Mutating an antibody Fv against a PqqD family protein

The target is a PqqD family protein from Bacteroides: MMIDNRILHTKNNLKLRKIGNQYMIVEVCDELINMSDVYSMNKTAANIWERIDKGGCTFDELLEFICDTYDVLKDKASYDLKKLLEEWESYGLIY

The starting Fv, with heavy (HC) and light (LC) chains each numbered sequentially: VH: EVQLVESGGGLVQPGGSLRLSCAASGFTLRRYKIHWVRQAPGKGLEWVASIIAYSGYISYADSVKGRFTISADTSKNTAYLQMNSLRAEDTAVYYCARDNPNLEVGFRDRAFHYWGQGTLVTVSS VL: DIQMTQSPSSLSASVGDRVTITCRASQSIYDYLAWYQQKPGKAPKLLIYSATTLQSGVPSRFSGSRSGTDFTLTISSLQPEDFATYYCQQLDSTPYTFGQGTKVEIK

Co-folded model of the target and the binder:
């Protein structure tokens, strides 16, 4: 995936659900939830998802959000975020 | 129980074609990354191609680009590898494999967790 | 493409021995590395993912470690069922290249 710092968006029919201590992305069609097609995430991934879901976000804005929110080195956070977003894009979760 | 079963292997002449199938059971193939990996007799493992049917994501090794096509039929829960213009060096056992879609920060689980038992393709005159 | 240089290509060992197999990546892959075991006529079986994380159901005598681009699979006390060929694989980027393999044989 080439990081071009475009505004990233979550796919419209996907919603984040918290059940207990677990987070899941579910596909919703006409208020119905397809529970056979869910993706699990940890809390950190869910926070990043929610940041994108609030009207879109660039890679640089996400990286700043992570560095402001967590005690992490910028270079490691940048690499992990790049890999996370590559996977999310390959699964059709963001565009 | 997750299972992957390959079929469609056989003996074929150079320049010929075969289609391999990877039938999945115990999970819905649609949202998982499915891989083809081959192993020539007495040799190591070589990744060939990957697909995620849900998104349309596809990737190929350079050695097979333009000759092989990976696809999936979600109604049959099956992935396919269409192999055209076959060469002697394509002789191998072909495995299909599945990873887990673990989409978490700081968790780098991109390994091939499940494998079929393989199907043998022999390209010989 | 990322090359994975695996060594040794083969080794002979006795039951109870400590066995060490190494892989070196041609560039940084962070922790995007897996180890597989393969027995003759069988499909590979995942042992370790994320360089150090033991797959469910894999005995604790298997462990993985990373130092920069050097990765190590260790079997602390070799068992009869551990005689097999072992492969590393990088999962950082396509093509998802494998090491050449290490055959572990009974002495």
């Amino acid at each position: 995936m080439m990081i071009d710092n475009r505004i990233l968006h979550t796919k419209n029919n996907l919603k984040l659900r918290k059940i207990g201590n677990q987070y899941m992305i579910v596909e919703v069609c006409d208020e119905l939830i397809n529970m056979s097609d869910v993706y699990s995430m940890n809390k950190t991934a869910a926070n990043i998802w929610e940041r994108i879901d609030k009207g879109g976000c660039t890679f640089d804005e996400l990286l700043e959000f992570i560095c402001d929110t967590y005690d992490v080195l910028k270079d490691k956070a940048s690499y992990d975020l790049k890999k996370l977003l590559e996977e999310w894009e390959s699964y059709g979760l963001i565009y | 129980e997750v299972q992957l079963v390959e079929s469609g292997g056989g003996l074929v002449q150079p320049g010929g074609s075969l289609r391999l199938s990877c039938a999945a059971s115990g999970f819905t193939l649609r949202r998982y990354k499915i891989h083809w990996v081959r192993q020539a007799p007495g040799k190591g493992l070589e990744w060939v191609a990957s697909i995620i049917a849900y998104s349309g994501y596809i990737s190929y090794a350079d050695s097979v680009k333009g000759r092989f096509t990976i696809s999936a039929d979600t109604s049959k829960n099956t992935a396919y590898l269409q192999m055209n213009s076959l060469r002697a060096e394509d002789t191998a056992v072909y495995y299909c494999a599945r990873d887990n879609p673990n989409l978490e920060v700081g968790f780098r689980d991109r390994a091939f967790h499940y494998w079929g038992q393989g199907t043998l393709v022999t390209v010989s005159s | 493409d990322i090359q994975m240089t695996q060594s040794p290509s083969s080794l002979s060992a006795s039951v109870g021995d400590r066995v060490t197999i190494t892989c070196r990546a041609s560039q940084s892959i962070y922790d995007y590395l897996a180890w597989y075991q393969q027995k003759p006529g069988k499909a590979p079986k995942l042992l370790i993912y994320s360089a150090t994380t033991l797959q469910s159901g894999v005995p604790s005598r298997f462990s993985g470690s990373r130092s920069g681009t050097d990765f190590t699979l260790t079997i602390s006390s070799l068992q009869p069922e551990d005689f097999a060929t072992y492969y590393c694989q990088q999962l950082d980027s396509t093509p998802y290249t494998f090491g050449q393999g290490t055959k572990v044989e009974i002495k």

All structures and binding changes here come from computer prediction, not from laboratory measurement.

Step 1. The starting design, our first parent, receives HC Ser55Lys, Asn100His and Gly106Ala. Ser55, in CDR-H2, hydrogen-bonds to the target's Ser90 backbone and rests against its Tyr91; Asn100 and Gly106 only graze target Tyr91 and Asp80. The predicted outcome for target engagement is a large loss, and the parent stays. The variant cannot be placed reliably. Lysine may crowd the serine's site, but the mutations cannot be judged separately.

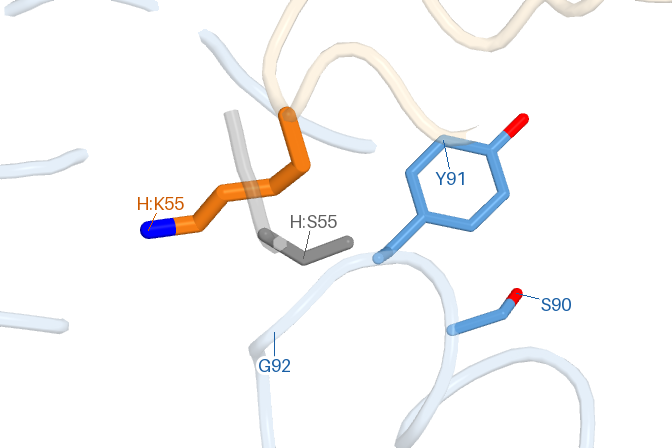
HC Ser55Lys near target Ser90, Tyr91 and Gly92, with the old side chain gray, the new one orange and target residues blue. The close-ups each come from a single predicted structure, whose polar contacts are dashed; the description keeps to bonds found in a majority of the models.

Step 2. HC Tyr57Trp and LC Tyr32Arg replace tyrosines lying against target Ser90 and target Tyr79 and Lys83, respectively. Relative to the parent, which is retained, they barely alter the predicted association. Trp57 still covers Ser90, while Arg32 hydrogen-bonds to Tyr79 and contacts Lys83. Both seem adequate substitutes, though HC Arg30 and Arg31 each lose a salt bridge.

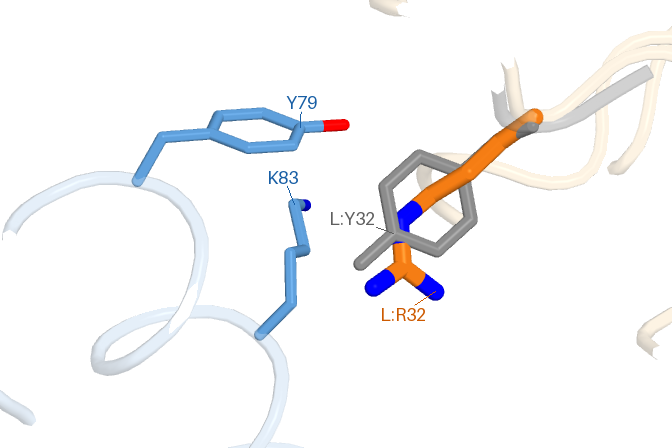
LC Tyr32Arg beside target Tyr79 and Lys83.

Step 3. HC Leu103Gln comes with LC Ile29Arg. Leu103, in CDR-H3, nestles among target Tyr39, Trp88, Tyr91 and Leu93, with a backbone hydrogen bond to Trp88; Ile29 brushes target Tyr79. Predicted binding decreases sharply, so neither is kept. No dependable pose emerges. A polar amide probably suits this hydrophobic pocket poorly, although Arg29 may share the blame.

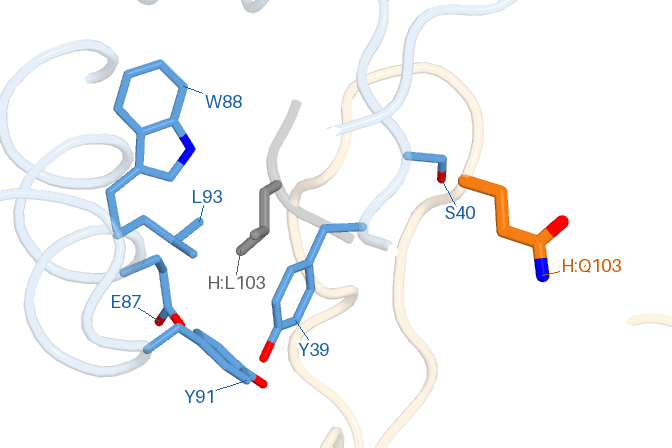
HC Leu103Gln laid onto the parent's pose, among target Tyr39, Trp88, Tyr91 and Leu93.

Step 4. HC Glu104Asp shortens a CDR-H3 side chain that touches target Met41 and Asn42. The result is an improvement in predicted engagement, making this the new parent. Asp104 keeps those contacts and adds a hydrogen bond to the Asn42 backbone. The shorter acid plausibly reaches that backbone better, outweighing a salt bridge lost between HC Arg30 and target Glu27.

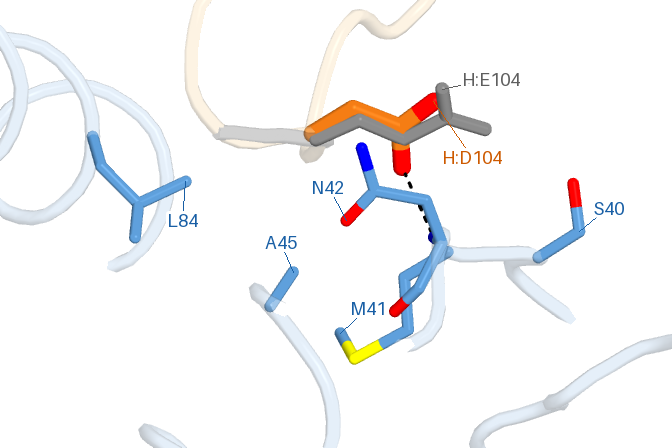
HC Glu104Asp beside target Met41 and Asn42.

Step 5. HC Ser55Asp alone changes the serine that meets the target's Ser90 backbone and Tyr91. Compared with the parent, it greatly weakens the modelled association and is discarded. The complex has no trustworthy arrangement. A likely reason is that aspartate cannot donate a hydrogen bond to a backbone carbonyl, and brings charge to a snug site at a helix end.

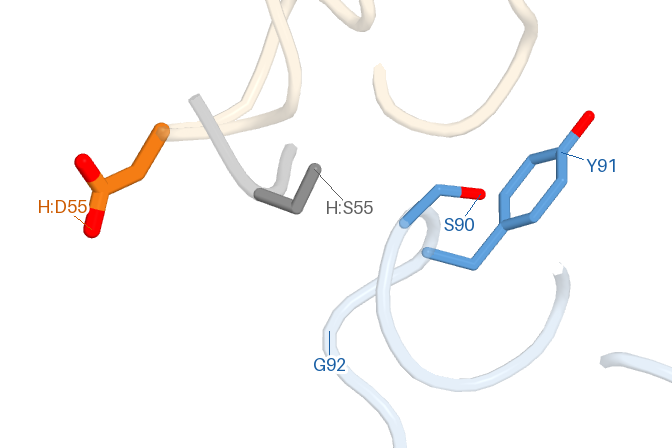
HC Ser55Asp laid onto the parent's pose, near target Ser90, Tyr91 and Gly92.

Step 6. HC Ile52Thr, Ser55Gly and Leu103Arg are combined. Ile52 and Ser55 both contact target Ser90 and Tyr91, and Leu103 fills the pocket at target Trp88. Computed binding decreases, and the parent stands. The Fv shifts: Thr52 preserves the isoleucine's contacts, but Gly55 loses the hydrogen bond and Arg103 merely skims target Asn42. Vacating the pocket and removing the hydroxyl could both contribute.

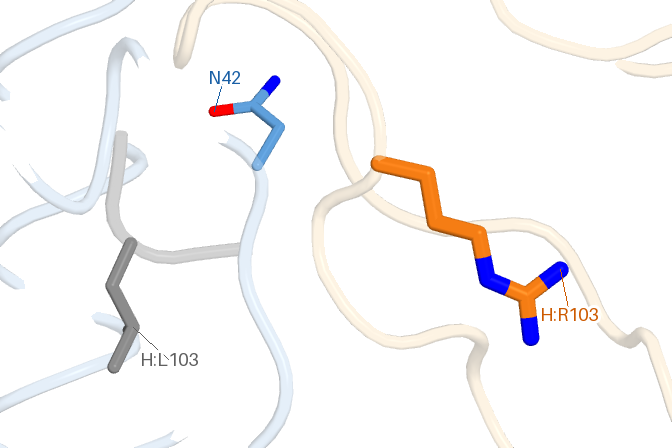
HC Leu103Arg near target Asn42, with the parent laid onto the new pose.

Step 7. HC Leu103Arg is now paired with HC Arg108Phe. Besides the pocket leucine, this replaces a CDR-H3 arginine that forms a salt bridge with target Asp80 but sits near the like-charged Lys76. The effect on predicted engagement is a loss, so both are dropped. The pose moves, and neither new residue holds a steady contact, though HC Phe107 reaches target Thr44, Ile48 and Asp80. Again, arginine seems unsuited to the pocket.

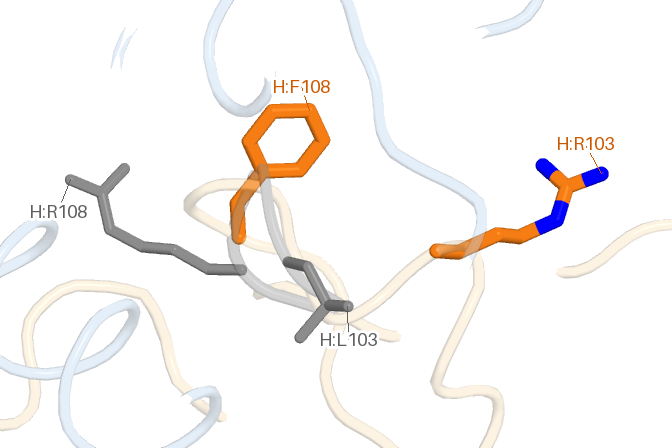
HC Leu103Arg and Arg108Phe, with the parent laid onto the new pose and no target residue close enough to draw.

Step 8. HC Tyr54Gln and Asp99Asn replace a CDR-H2 tyrosine hydrogen-bonded to target Lys11 and Glu27, and a CDR-H3 aspartate just reaching target Tyr91. Against the parent, they strengthen the predicted association, and both are carried forward. Gln54 now leans on and hydrogen-bonds to target Tyr39, while Asn99 remains peripheral. The new bond may help, as may shedding negative charge near an acidic surface.

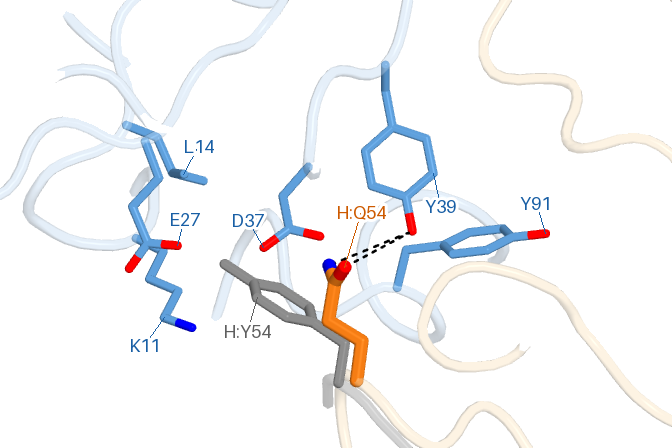
HC Tyr54Gln with target Lys11, Glu27, Asp37 and Tyr39.

Step 9. HC Arg30Leu and Arg110Leu replace charged residues. Arg30, in CDR-H1, pairs with target Asp37; Arg110, in CDR-H3, pairs with target Glu86 and Glu87, close to Lys83. Expected binding falls steeply, and the parent is kept. Leu30 makes no lasting contact, Leu110 scarcely reaches Glu87, and HC Arg108 loses its bridge to target Asp80. These acidic patches apparently favor positive partners.

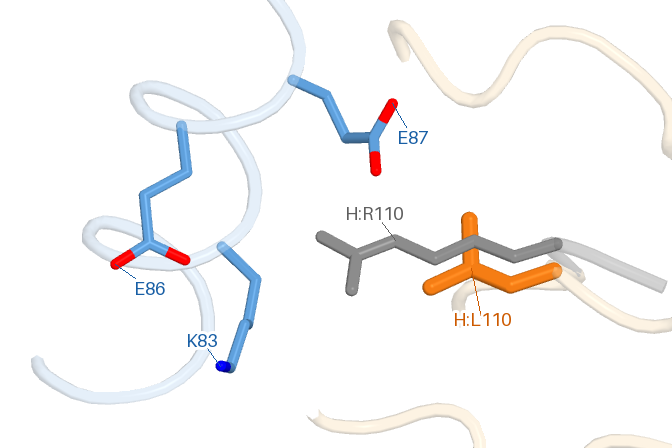
HC Arg110Leu near target Lys83, Glu86 and Glu87.

Step 10. HC Lys33Ile accompanies LC Ile29Val. Lys33, in CDR-H1, forms a salt bridge with target Glu87, while Ile29 lightly touches target Tyr79. The outcome for modelled engagement is a loss, and neither is adopted. Ile33 settles against target Tyr91, Val29 has no stable contact, and HC Arg110 loses its bridge to target Glu86. The hydrophobic contact probably fails to repay the lost charge pairing.

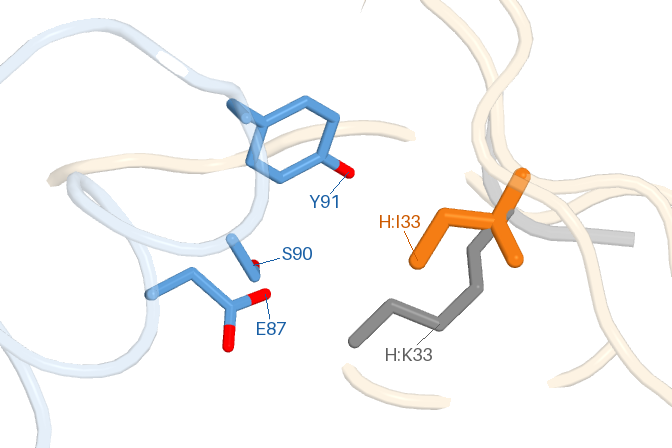
HC Lys33Ile near target Glu87, Ser90 and Tyr91.

Step 11. HC Ile52Ser and Asn102Trp change the isoleucine against target Ser90 and Tyr91, and a CDR-H3 asparagine in faint contact with target Glu87. Relative to the parent, they weaken the predicted association severely and are set aside. The binding mode is uncertain, so contacts offer no explanation. Serine may cover Tyr91 too little, or tryptophan may crowd the loop.

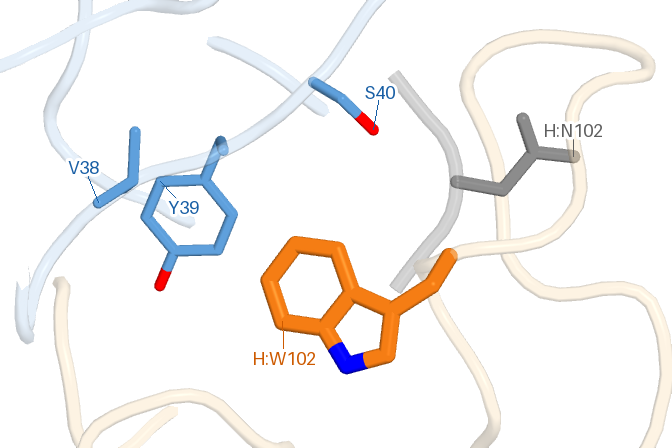
HC Asn102Trp laid onto the parent's pose, near target Val38, Tyr39 and Ser40.

Step 12. HC Arg108Leu comes with LC Asp92Gln. Arg108 pairs with target Asp80 near Lys76. Asp92, in CDR-L3, hydrogen-bonds to target Tyr79 and holds target Lys83 through a salt bridge and a backbone hydrogen bond. Computed binding drops markedly, leaving the parent in place. No credible pose is found. Removing both charge pairs with this helix may be too costly.

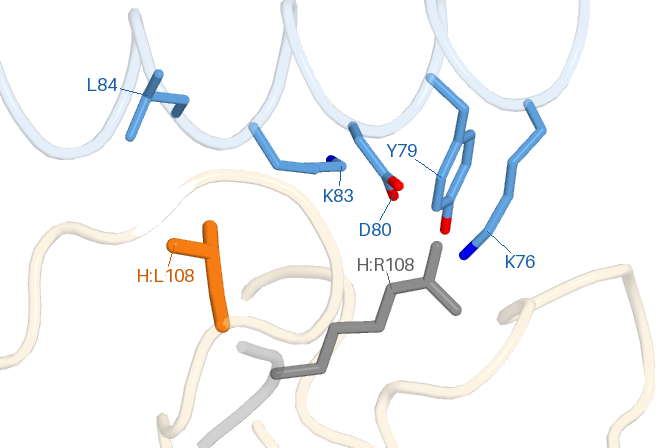
HC Arg108Leu near target Lys76, Tyr79, Asp80 and Lys83.

Step 13. HC Arg108Tyr and LC Tyr30Gln replace the arginine by target Lys76 and Asp80, and a CDR-L1 tyrosine against target Tyr79. The predicted outcome for engagement is an improvement, and the pair enters the parent. Tyr108 hydrogen-bonds to both Lys76 and Asp80, while Gln30 maintains the Tyr79 contact. A neutral hydroxyl, which phenylalanine and leucine lack, can serve both charges without repulsion, although Gln30 may also contribute.

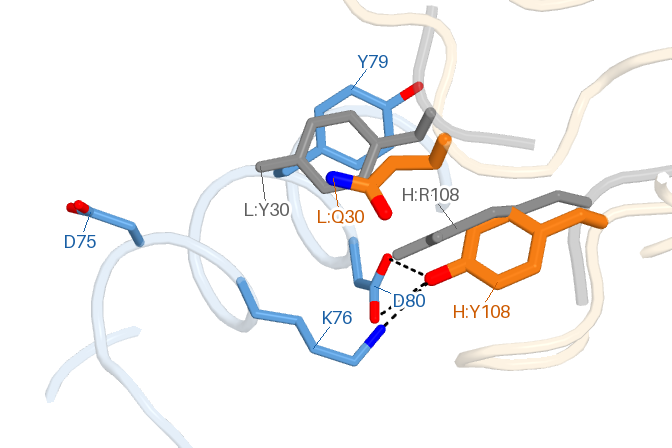
HC Arg108Tyr and LC Tyr30Gln with target Lys76, Tyr79 and Asp80.

Step 14. HC Ser55Tyr and Tyr108Pro change residues hydrogen-bonded to the target's Ser90 backbone and to its Lys76 and Asp80, respectively. Compared with the parent, which remains, the modelled association is far weaker. The Fv is displaced: Tyr55 touches target Tyr91 without the serine's bond, and Pro108 has no consistent contact. Losing these polar links is a plausible cause, and proline may also distort the loop.

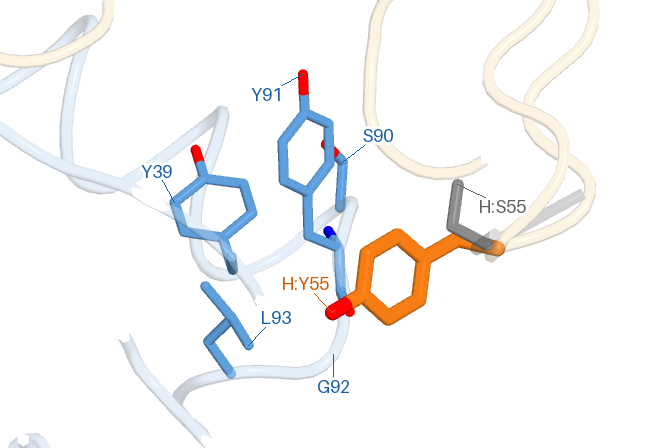
HC Ser55Tyr near target Ser90 and Tyr91, with the parent laid onto the new pose.

Step 15. HC Ile52Met and Val105Phe join LC Tyr32Phe. Ile52 contacts target Ser90 and Tyr91, and Tyr32 contacts target Tyr79 and Lys83. Val105, in CDR-H3, touches target Thr44, Ala45 and Leu84, its backbone hydrogen-bonded to Asn42. Predicted binding increases, and all three are carried forward. Phe105 keeps the valine's contacts and extends to target Ile48, Ile66, Asp80 and Leu81. Met52 retains Tyr91, Phe32 mimics the tyrosine, and HC Lys33 gains contacts with target Ser90 and Tyr91. Filling the hydrophobic cleft between helices is an appealing explanation, but Phe105 is not tested alone.

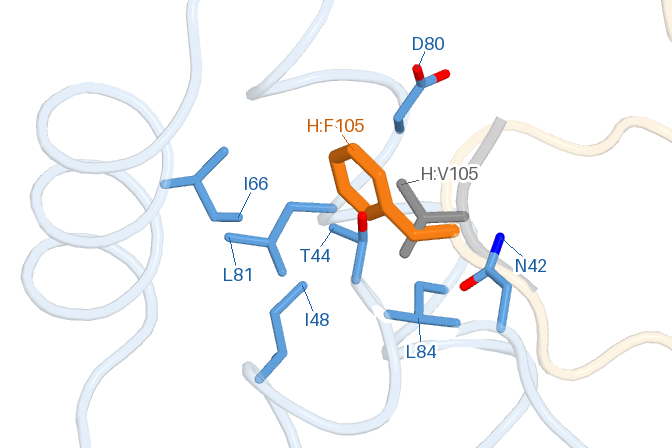
HC Val105Phe among target Thr44, Ile48, Ile66, Leu81 and Leu84.

Step 16. LC Phe32Tyr restores the hydroxyl to the ring against target Tyr79 and Lys83. The outcome for predicted engagement is essentially no change, so Phe32 stays. The contacts are the same, suggesting that the hydroxyl is dispensable and that the previous gain comes from HC Met52, Phe105 or both.

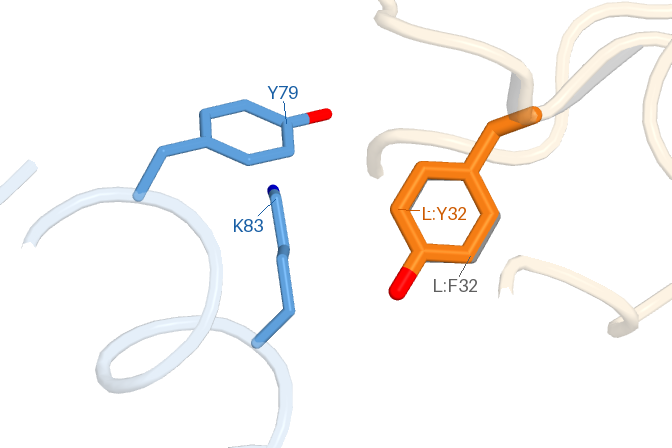
LC Phe32Tyr beside target Tyr79 and Lys83.

The best design is that of step 15, which has a confidently modelled interface and is predicted to bind far better than the start. It carries HC Ile52Met, Tyr54Gln, Asp99Asn, Glu104Asp, Val105Phe and Arg108Tyr, with LC Tyr30Gln and Tyr32Phe. In this complex HC Asn99 hydrogen-bonds to target Tyr91, while HC Gln54 no longer shows its Tyr39 contact.

Its sequence: VH: EVQLVESGGGLVQPGGSLRLSCAASGFTLRRYKIHWVRQAPGKGLEWVASIMAQSGYISYADSVKGRFTISADTSKNTAYLQMNSLRAEDTAVYYCARNNPNLDFGFYDRAFHYWGQGTLVTVSS VL: DIQMTQSPSSLSASVGDRVTITCRASQSIQDFLAWYQQKPGKAPKLLIYSATTLQSGVPSRFSGSRSGTDFTLTISSLQPEDFATYYCQQLDSTPYTFGQGTKVEIK

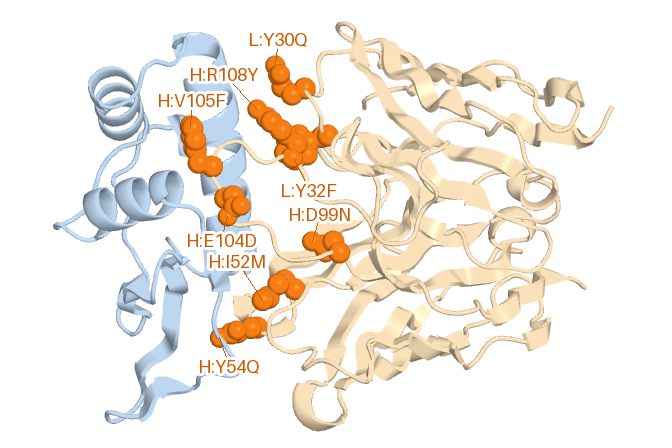
The whole final complex, with the target pale blue, the binder pale orange and side chains that differ from the start as orange spheres.

The predictions favor a CDR-H3 with two hydrophobic anchors: HC Leu103 in the target's pocket of Tyr39, Trp88, Tyr91 and Leu93, and HC Phe105 in its cleft of Ile48, Ile66, Leu81 and Leu84. Between them, the short acid HC Asp104 bonds to the target's Asn42 backbone. Around this core, they favor positive residues at HC 30 and 31 for target Glu27 and Asp37, and at HC 33 and 110 for target Glu87. HC Tyr108 suits the mixed charges of target Lys76 and Asp80, LC Asp92 complements target Lys83, and either aromatic serves at LC 32. Near target Ser90 and Tyr91, they favor a hydrophobic residue at HC 52 and a small hydrogen-bond donor at HC 55.

They argue against polar or charged residues at HC 103, replacing HC Ser55, and trading salt bridges for plain hydrophobic side chains. Of these warnings, only the one against aspartate at HC 55 rests on an isolated mutation.